# Designing an antibody Fv against CyaY

Our target is the iron-sulfur cluster assembly protein CyaY from Azotobacter vinelandii.

Target sequence: MSLTEARFHELIDDLQQNVEDVFEDSDLDVDLENSAGVLSVRFENGSQLILSRQEPLRQLWLAARSGGFHFDYDEAGGRWICDASGDSLGELLARVTLEQIGEELEFPEL

Starting Fv, numbered sequentially along its heavy (H:) and light (L:) chains: VH: QVTLVESGGGVVQPGRSLRLSCAFSGFSLSTSGMGVGWIRQAPGKGLEWVAHIYWEDDKYYNPALKSRFTISRDNSKNTLYLQMNSLRAEDTAVYFCARIYYGSDFLFDYWGQGTTVTVSS VL: DIQMTQSPSFLSASVGDRVSITCKASQDIKRYVAWYQQKPGKAPKLLIYYASYLQSGVPDRFSGSGSGTDFTLTISSLQPEDFATYYCQQYYRYPWTFGQGTKLEIK

Backbone model:
Amino acid sequence: MSLTEARFHELIDDLQQNVEDVFEDSDLDVDLENSAGVLSVRFENGSQLILSRQEPLRQLWLAARSGGFHFDYDEAGGRWICDASGDSLGELLARVTLEQIGEELEFPEL
Amino acid sequence: QVTLVESGGGVVQPGRSLRLSCAFSGFSLSTSGMGVGWIRQAPGKGLEWVAHIYWEDDKYYNPALKSRFTISRDNSKNTLYLQMNSLRAEDTAVYFCARIYYGSDFLFDYWGQGTTVTVSS
Amino acid sequence: DIQMTQSPSFLSASVGDRVSITCKASQDIKRYVAWYQQKPGKAPKLLIYYASYLQSGVPDRFSGSGSGTDFTLTISSLQPEDFATYYCQQYYRYPWTFGQGTKLEIK
């Protein structure tokens, strides 16, 4: 069952808000920018994470220091799953944040 | 404007060493999501990935070359290097320097013109 | 290592033709394929990434498709400046590997 365009954007909007909330609720000095559907998280050390939407494929894309990651939405599990590794978005965001700034953060399932 | 310029190529005998340089401008390797790397092309042949380095100094090598080739950089000079040791005839190629950019899914989006290495008796 | 096999090795076509070049991976690489164009005496130029995404500045007559093991680069209306050699590349696993190339000549 494929995602409609409207539902895809709703799901991406929700995940981006959840990611913003995690960083806003943290003690970290982070510059958050959401523009044209792309969320940029810039850390104090100058590194960043970029979460963008790829509508034709119904995918979320994450650009991090360790590479580019591409996620499909798993309707049954209610999570975004990396097509290469099978990691959830929450798992991968926690990993790359730890790698880039040395901070342990918990992300919800999404 | 992004540019990359390779230098240091030449004619050398087998068993010798060469160090290639790539001076780049229009971006900094200190910027997150950036990388630079080396790709080579033997005469009349296709492309072969050699090595690349990311902004955090993580390095990746073609395993066939890793024992003899070392990638390094000097961020203060915006310069990438390739140290090639124990050169062989099959290392004869044009060596391209290319930028890796996260916006292009960490692929080589800008390339230099290349520098030619010829290993010949 | 993942082997990328291109076909045809040589293609001759006329301006205005629709042409397709294929690339076959030796194992499932999902959509982790890029396409490059290289003109004689010049460096390669990135055209397509992640099987179907057009690089900035590339004309929309270029398109990519496929997933798994079979990938296609299509030029919808061949122009004189499209005379070049085309390479696919996988970036699913290290080492990154390229196809052998397809030389496209304009009649």

Every structure and binding effect we discuss is predicted; none is measured.

## 1. H:Ser104Asn and L:Arg93Ser

Together, H:Ser104Asn and L:Arg93Ser are expected to improve binding greatly. The starting Fv has no reliable placement on CyaY, and this variant has one. Yet neither new residue, in CDR-H3 or CDR-L3, holds a lasting contact with the target, so the contacts leave the gain unexplained. We keep both, and this becomes the reference, our best design so far.

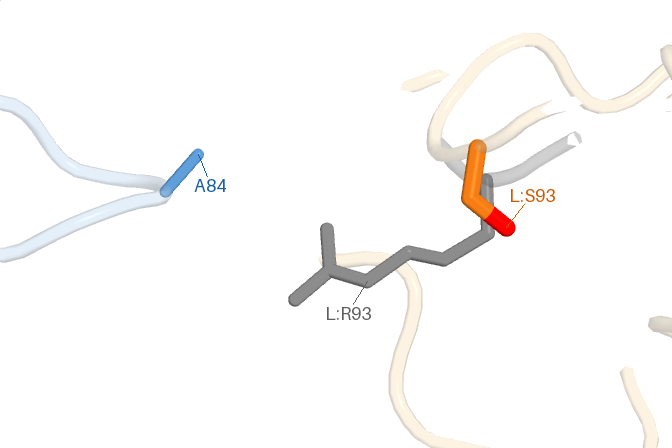
L:Arg93Ser near target Ala84, with the old side chain gray, the new one orange and the target blue. Throughout, dashed lines are the polar contacts of just the one model drawn; the discussion ignores those that don't recur across predictions.

## 2. H:Tyr102Trp and H:Gly103Ser

What H:Tyr102Trp and H:Gly103Ser produce is essentially unaltered predicted binding. In CDR-H3, the tyrosine rests on target Ile50 and Ala63, a hydrophobic patch on the strands. Tryptophan covers the same patch and also reaches target Val38, while H:103 makes no stable contact either way. Either aromatic ring seems to serve. The reference stays.

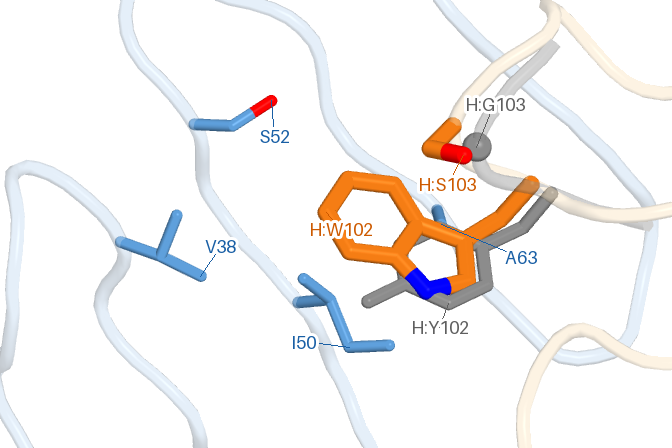
H:Tyr102Trp and H:Gly103Ser with target Val38, Ile50, Ser52 and Ala63.

## 3. L:Tyr32Thr, L:Tyr50Gln and L:Tyr53Phe

If L:Tyr32Thr, L:Tyr50Gln and L:Tyr53Phe are made, the Fv is predicted to bind far worse. Consider what these tyrosines do. L:Tyr32, in CDR-L1, hydrogen-bonds to target His70 and Asp83. In CDR-L2, L:Tyr50 lies against target Leu57, Gln59, Trp61 and His70 and hydrogen-bonds to Gln59 and Asp83, while L:Tyr53 covers target Gln54, Leu57 and Trp61.

With all three replaced, the Fv no longer docks convincingly. This mixed surface probably suits tyrosine's pairing of ring and hydroxyl, though we cannot apportion the loss. We keep the tyrosines.

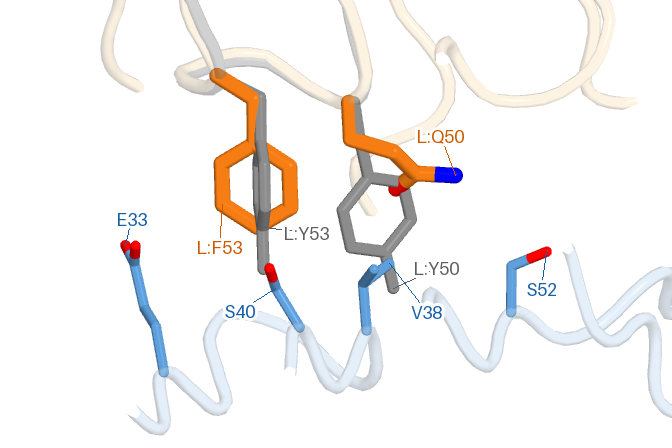
L:Tyr50Gln and L:Tyr53Phe, with the old binder laid onto the new pose, near target Glu33, Val38, Ser40 and Ser52.

## 4. H:Gly33Ala, H:Met34Val, H:Tyr102Trp and L:Tyr94Thr

Assuming the Fv acquires H:Gly33Ala, H:Met34Val, H:Tyr102Trp and L:Tyr94Thr, the modelled complex is more stable. In CDR-H1, alanine brushes target Gln48 and Ile50, which glycine does not. Its neighbor H:Ser32 trades its earlier contacts with target Gln48 for a bond to that residue's backbone, and settles against target Ser47 and Arg65. H:Glu56 loses a hydrogen bond to target Ser47.

H:Trp102 covers the same patch as the tyrosine, and H:34 and L:94 remain without steady partners. A reseated CDR-H1 may be the benefit, but no mutation is isolated. All four enter the reference.

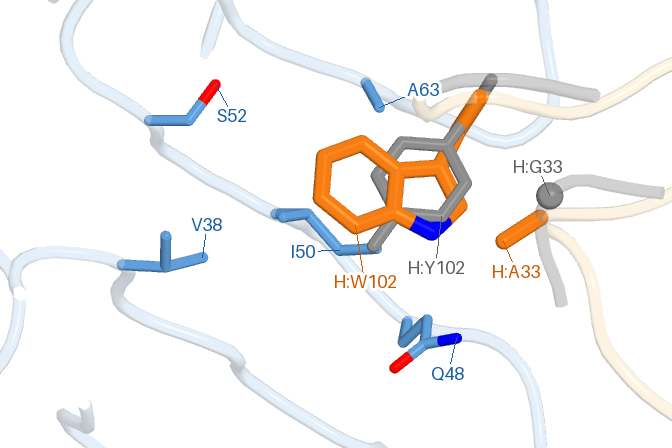
H:Tyr102Trp and H:Gly33Ala with target Val38, Gln48, Ile50, Ser52 and Ala63.

## 5. H:Glu56Asp, H:Gly103Ser and L:Thr94Tyr

By the model's reckoning, the variant with H:Glu56Asp, H:Gly103Ser and L:Thr94Tyr is a far weaker binder than the reference. The shorter acid in CDR-H2 keeps the salt bridge to target Arg65 and now lies against it. However, H:Asp58 loses its own bridge to that arginine, H:Ser32 leaves it too, and H:Trp55 comes off target Asn45.

Aspartate may disturb the arrangement around the arginine, although the other two mutations, which make no lasting contact, could act indirectly. None is carried forward.

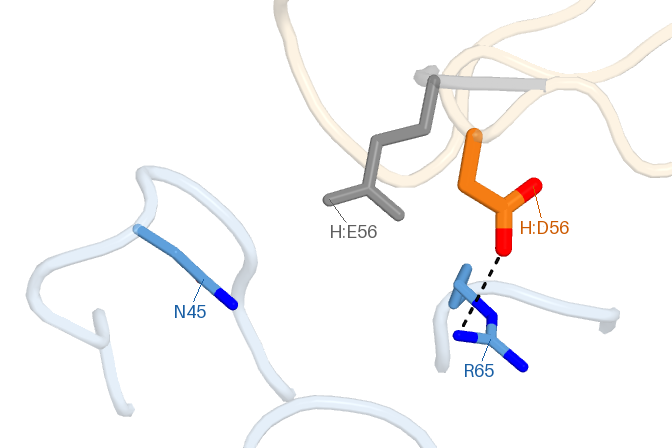
H:Glu56Asp with target Asn45 and Arg65.

## 6. H:Asp57Gly, H:Tyr101Thr and H:Gly103Gln

For H:Asp57Gly, H:Tyr101Thr and H:Gly103Gln, the predicted outcome is little change in affinity. These CDR-H2 and CDR-H3 positions have no steady partner before or after, which may explain their tolerance. Notice that H:Ser32 loses the contacts it gains in variant 4, so we should be cautious about crediting them. The reference stands.

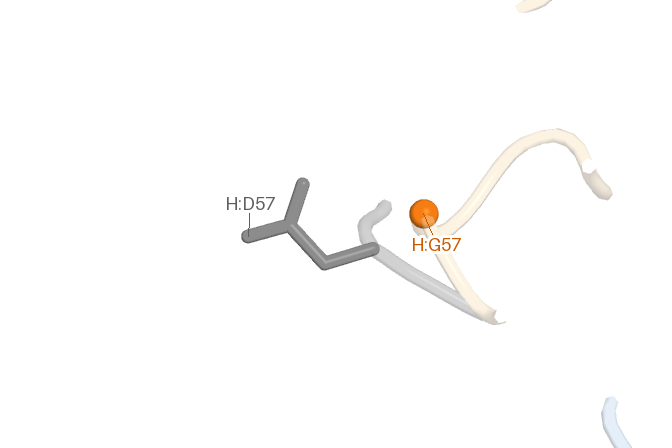
H:Asp57Gly, with no target residue close enough to be drawn.

## 7. H:Thr31Asp, H:His52Leu and H:Gly103Ser

H:Thr31Asp, H:His52Leu and H:Gly103Ser are expected to improve binding. In CDR-H1, threonine only grazes target Arg42, Gly46 and Gln48, whereas aspartate, a good acceptor, forms a hydrogen bond to Gln48. The other two positions do not engage CyaY directly. In CDR-H2, H:Tyr54 gains a bond to the backbone of target Ala64 and leans on Arg65, while H:Trp55 leaves target Asn45. All three mutations join the reference.

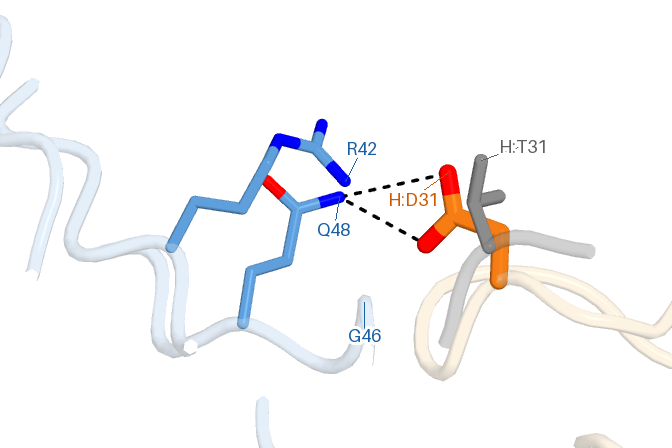
H:Thr31Asp with target Arg42, Gly46 and Gln48.

## 8. H:Asp31Thr

What H:Asp31Thr produces is weaker predicted binding. The hydrogen bond to target Gln48 disappears, and threonine finds no lasting substitute. Other contacts shift as well: H:Phe106 leaves target Gly67, and the light chain loses some packing on target Leu57 and Asp83. New hydrogen bonds from H:Ser32 and L:Tyr53 apparently do not compensate. This single reversal shows that the aspartate itself contributes, and we retain it.

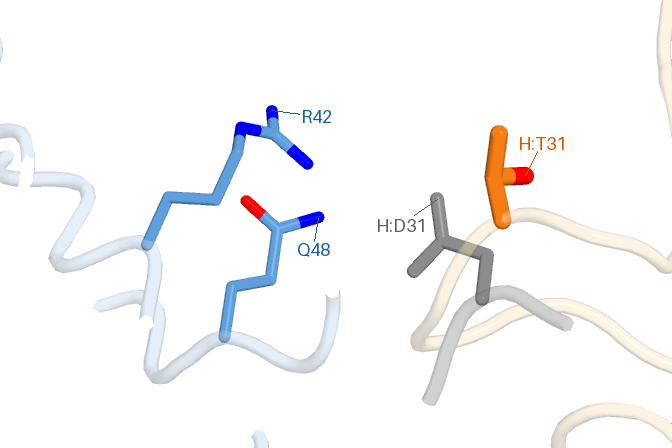
H:Asp31Thr with target Arg42 and Gln48.

## 9. H:Tyr54Gln, L:Tyr50Leu and L:Tyr92Ile

If H:Tyr54Gln, L:Tyr50Leu and L:Tyr92Ile are made, the Fv is predicted to bind much worse. H:Gln54 only skims target Ala64 and Arg65, without the backbone bond. L:Leu50 retains just target Trp61 and, lacking a hydroxyl, cannot bond to Gln59 or Asp83. L:92 gives up a faint touch on target Ala84, and H:Asp105 loses its packing on target Trp61 and His70.

A few contacts form elsewhere, but stripping two well-connected tyrosines probably outweighs them. The reference is unchanged.

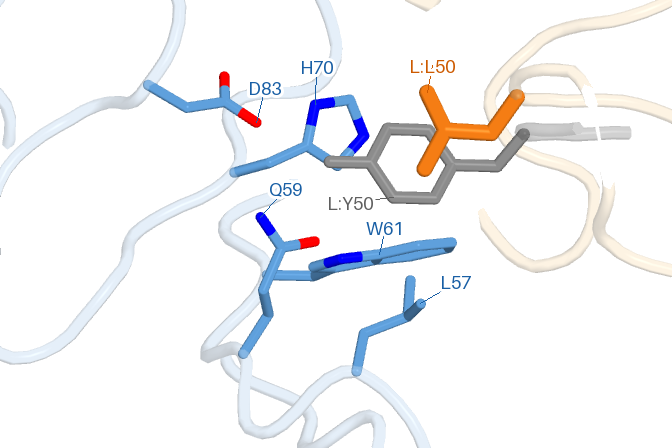
L:Tyr50Leu with target Leu57, Gln59, Trp61, His70 and Asp83.

## 10. H:Trp55Phe

Assuming the Fv acquires H:Trp55Phe, the modelled complex is about as stable as before. This CDR-H2 tryptophan lies on target Ser47 and Arg65. Phenylalanine reaches both, along with target Gly46, so a smaller ring appears sufficient. The reference keeps tryptophan.

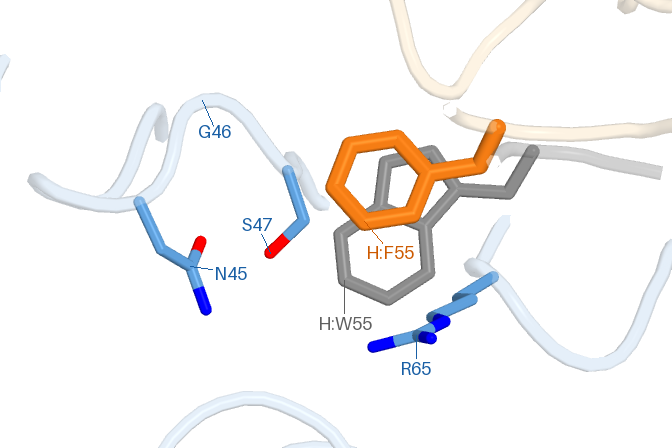
H:Trp55Phe with target Asn45, Gly46, Ser47 and Arg65.

## 11. H:Ala33Val

By the model's reckoning, the H:Ala33Val variant is a stronger binder than the reference. From CDR-H1, alanine scarcely reaches target Ile50, while valine sits against it. The extra methyl groups plausibly close a gap between hydrophobic surfaces. Here we can credit a single mutation, and it goes into the reference.

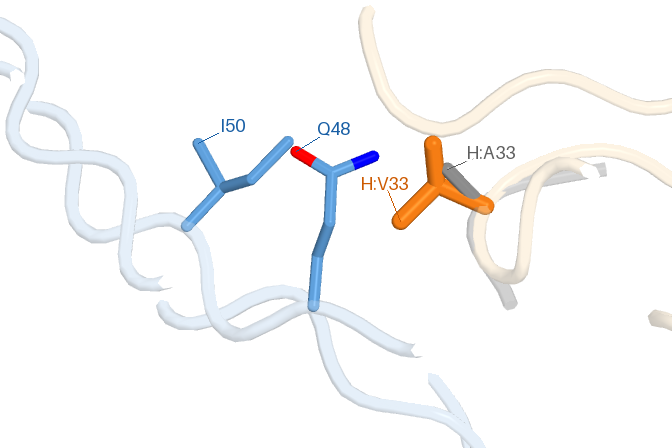
H:Ala33Val with target Gln48 and Ile50.

## 12. H:Trp102Asp and L:Tyr92Val

For H:Trp102Asp with L:Tyr92Val, the predicted outcome is a large loss of affinity. In the reference, the tryptophan covers target Ile50 and Ala63, while the CDR-L3 tyrosine merely brushes target Ala84. The variant has no dependable placement at all. Offering a small charged group to a hydrophobic patch is the likelier cause, though both variants that alter L:92 fare poorly. We take neither mutation.

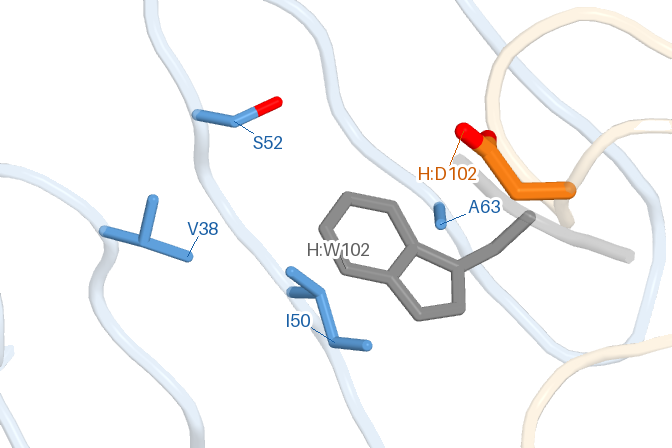
H:Trp102Asp with target Val38, Ile50, Ser52 and Ala63.

## 13. H:Phe106Leu

H:Phe106Leu is expected to weaken binding. This CDR-H3 phenylalanine spans target Ala63, Gly67 and Gly68, whereas leucine reaches only Gly67. Such small residues leave a surface close to the backbone, which a flat ring probably covers better. H:Ser32 gains contact with target Arg65, evidently too little to compensate. Phenylalanine stays.

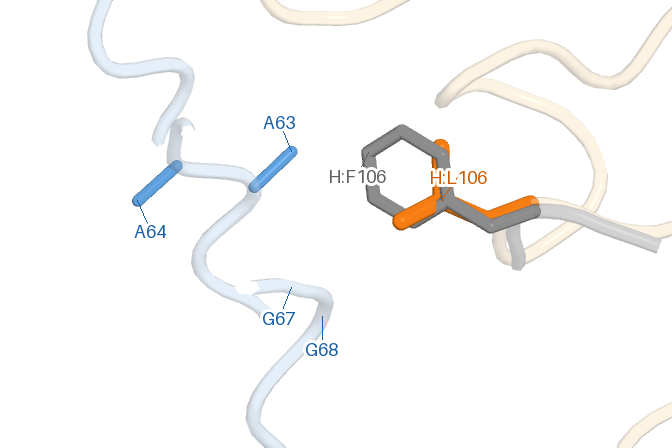
H:Phe106Leu with target Ala63, Ala64, Gly67 and Gly68.

## 14. H:Asp31Thr, H:Leu52His and H:Tyr101Thr

What H:Asp31Thr, H:Leu52His and H:Tyr101Thr produce is weaker computed binding. Again threonine forfeits the bond to target Gln48. Neither H:52 nor H:101 holds onto CyaY, yet H:Tyr54 loses target Ala64 and Arg65. Those contacts arrive with H:Leu52 and leave with it, suggesting that leucine helps position the tyrosine, although no variant tests it alone. We keep the reference.

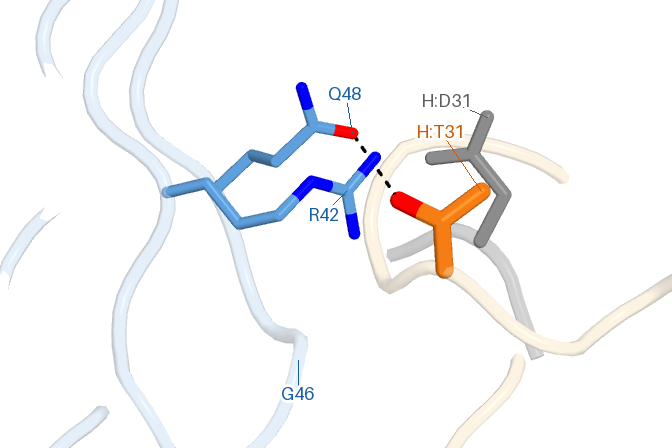
H:Asp31Thr with target Arg42, Gly46 and Gln48.

## What CyaY asks of a binder

The best design overall is variant 11: VH: QVTLVESGGGVVQPGRSLRLSCAFSGFSLSDSVVGVGWIRQAPGKGLEWVALIYWEDDKYYNPALKSRFTISRDNSKNTLYLQMNSLRAEDTAVYFCARIYWSNDFLFDYWGQGTTVTVSS VL: DIQMTQSPSFLSASVGDRVSITCKASQDIKRYVAWYQQKPGKAPKLLIYYASYLQSGVPDRFSGSGSGTDFTLTISSLQPEDFATYYCQQYYSTPWTFGQGTKLEIK

It is predicted to bind far better than the starting Fv, with a confidently modelled interface. It carries H:Thr31Asp, H:Gly33Val, H:Met34Val, H:His52Leu, H:Tyr102Trp, H:Gly103Ser, H:Ser104Asn, L:Arg93Ser and L:Tyr94Thr.

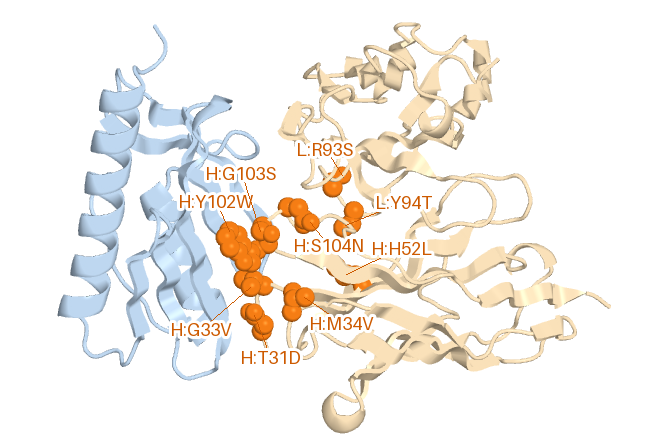
The whole final complex, with the target pale blue, the binder pale orange and the side chains that differ from the start as orange spheres.

So what should we take away? The predictions favor hydrophobic cover for the target's strands: valine at H:33 against Ile50, tyrosine or tryptophan at H:102 over Ile50 and Ala63, and phenylalanine at H:106 across Ala63, Gly67 and Gly68.

Nearby, they favor aspartate at H:31 to bond with target Gln48. Target Arg65 is met by H:Tyr54, a salt bridge from H:Asp58, and tryptophan or phenylalanine at H:55. On the light chain, they favor keeping L:Tyr32, L:Tyr50 and L:Tyr53 as a group, around target Leu57, Trp61, His70 and Asp83. They also favor the H:Asn104 and L:Ser93 pair, despite its lack of direct contacts.

The predictions argue against replacing the contacting aromatic rings with aliphatic, polar or charged side chains, against returning H:31 to threonine and, less certainly, against shortening the acid at H:56.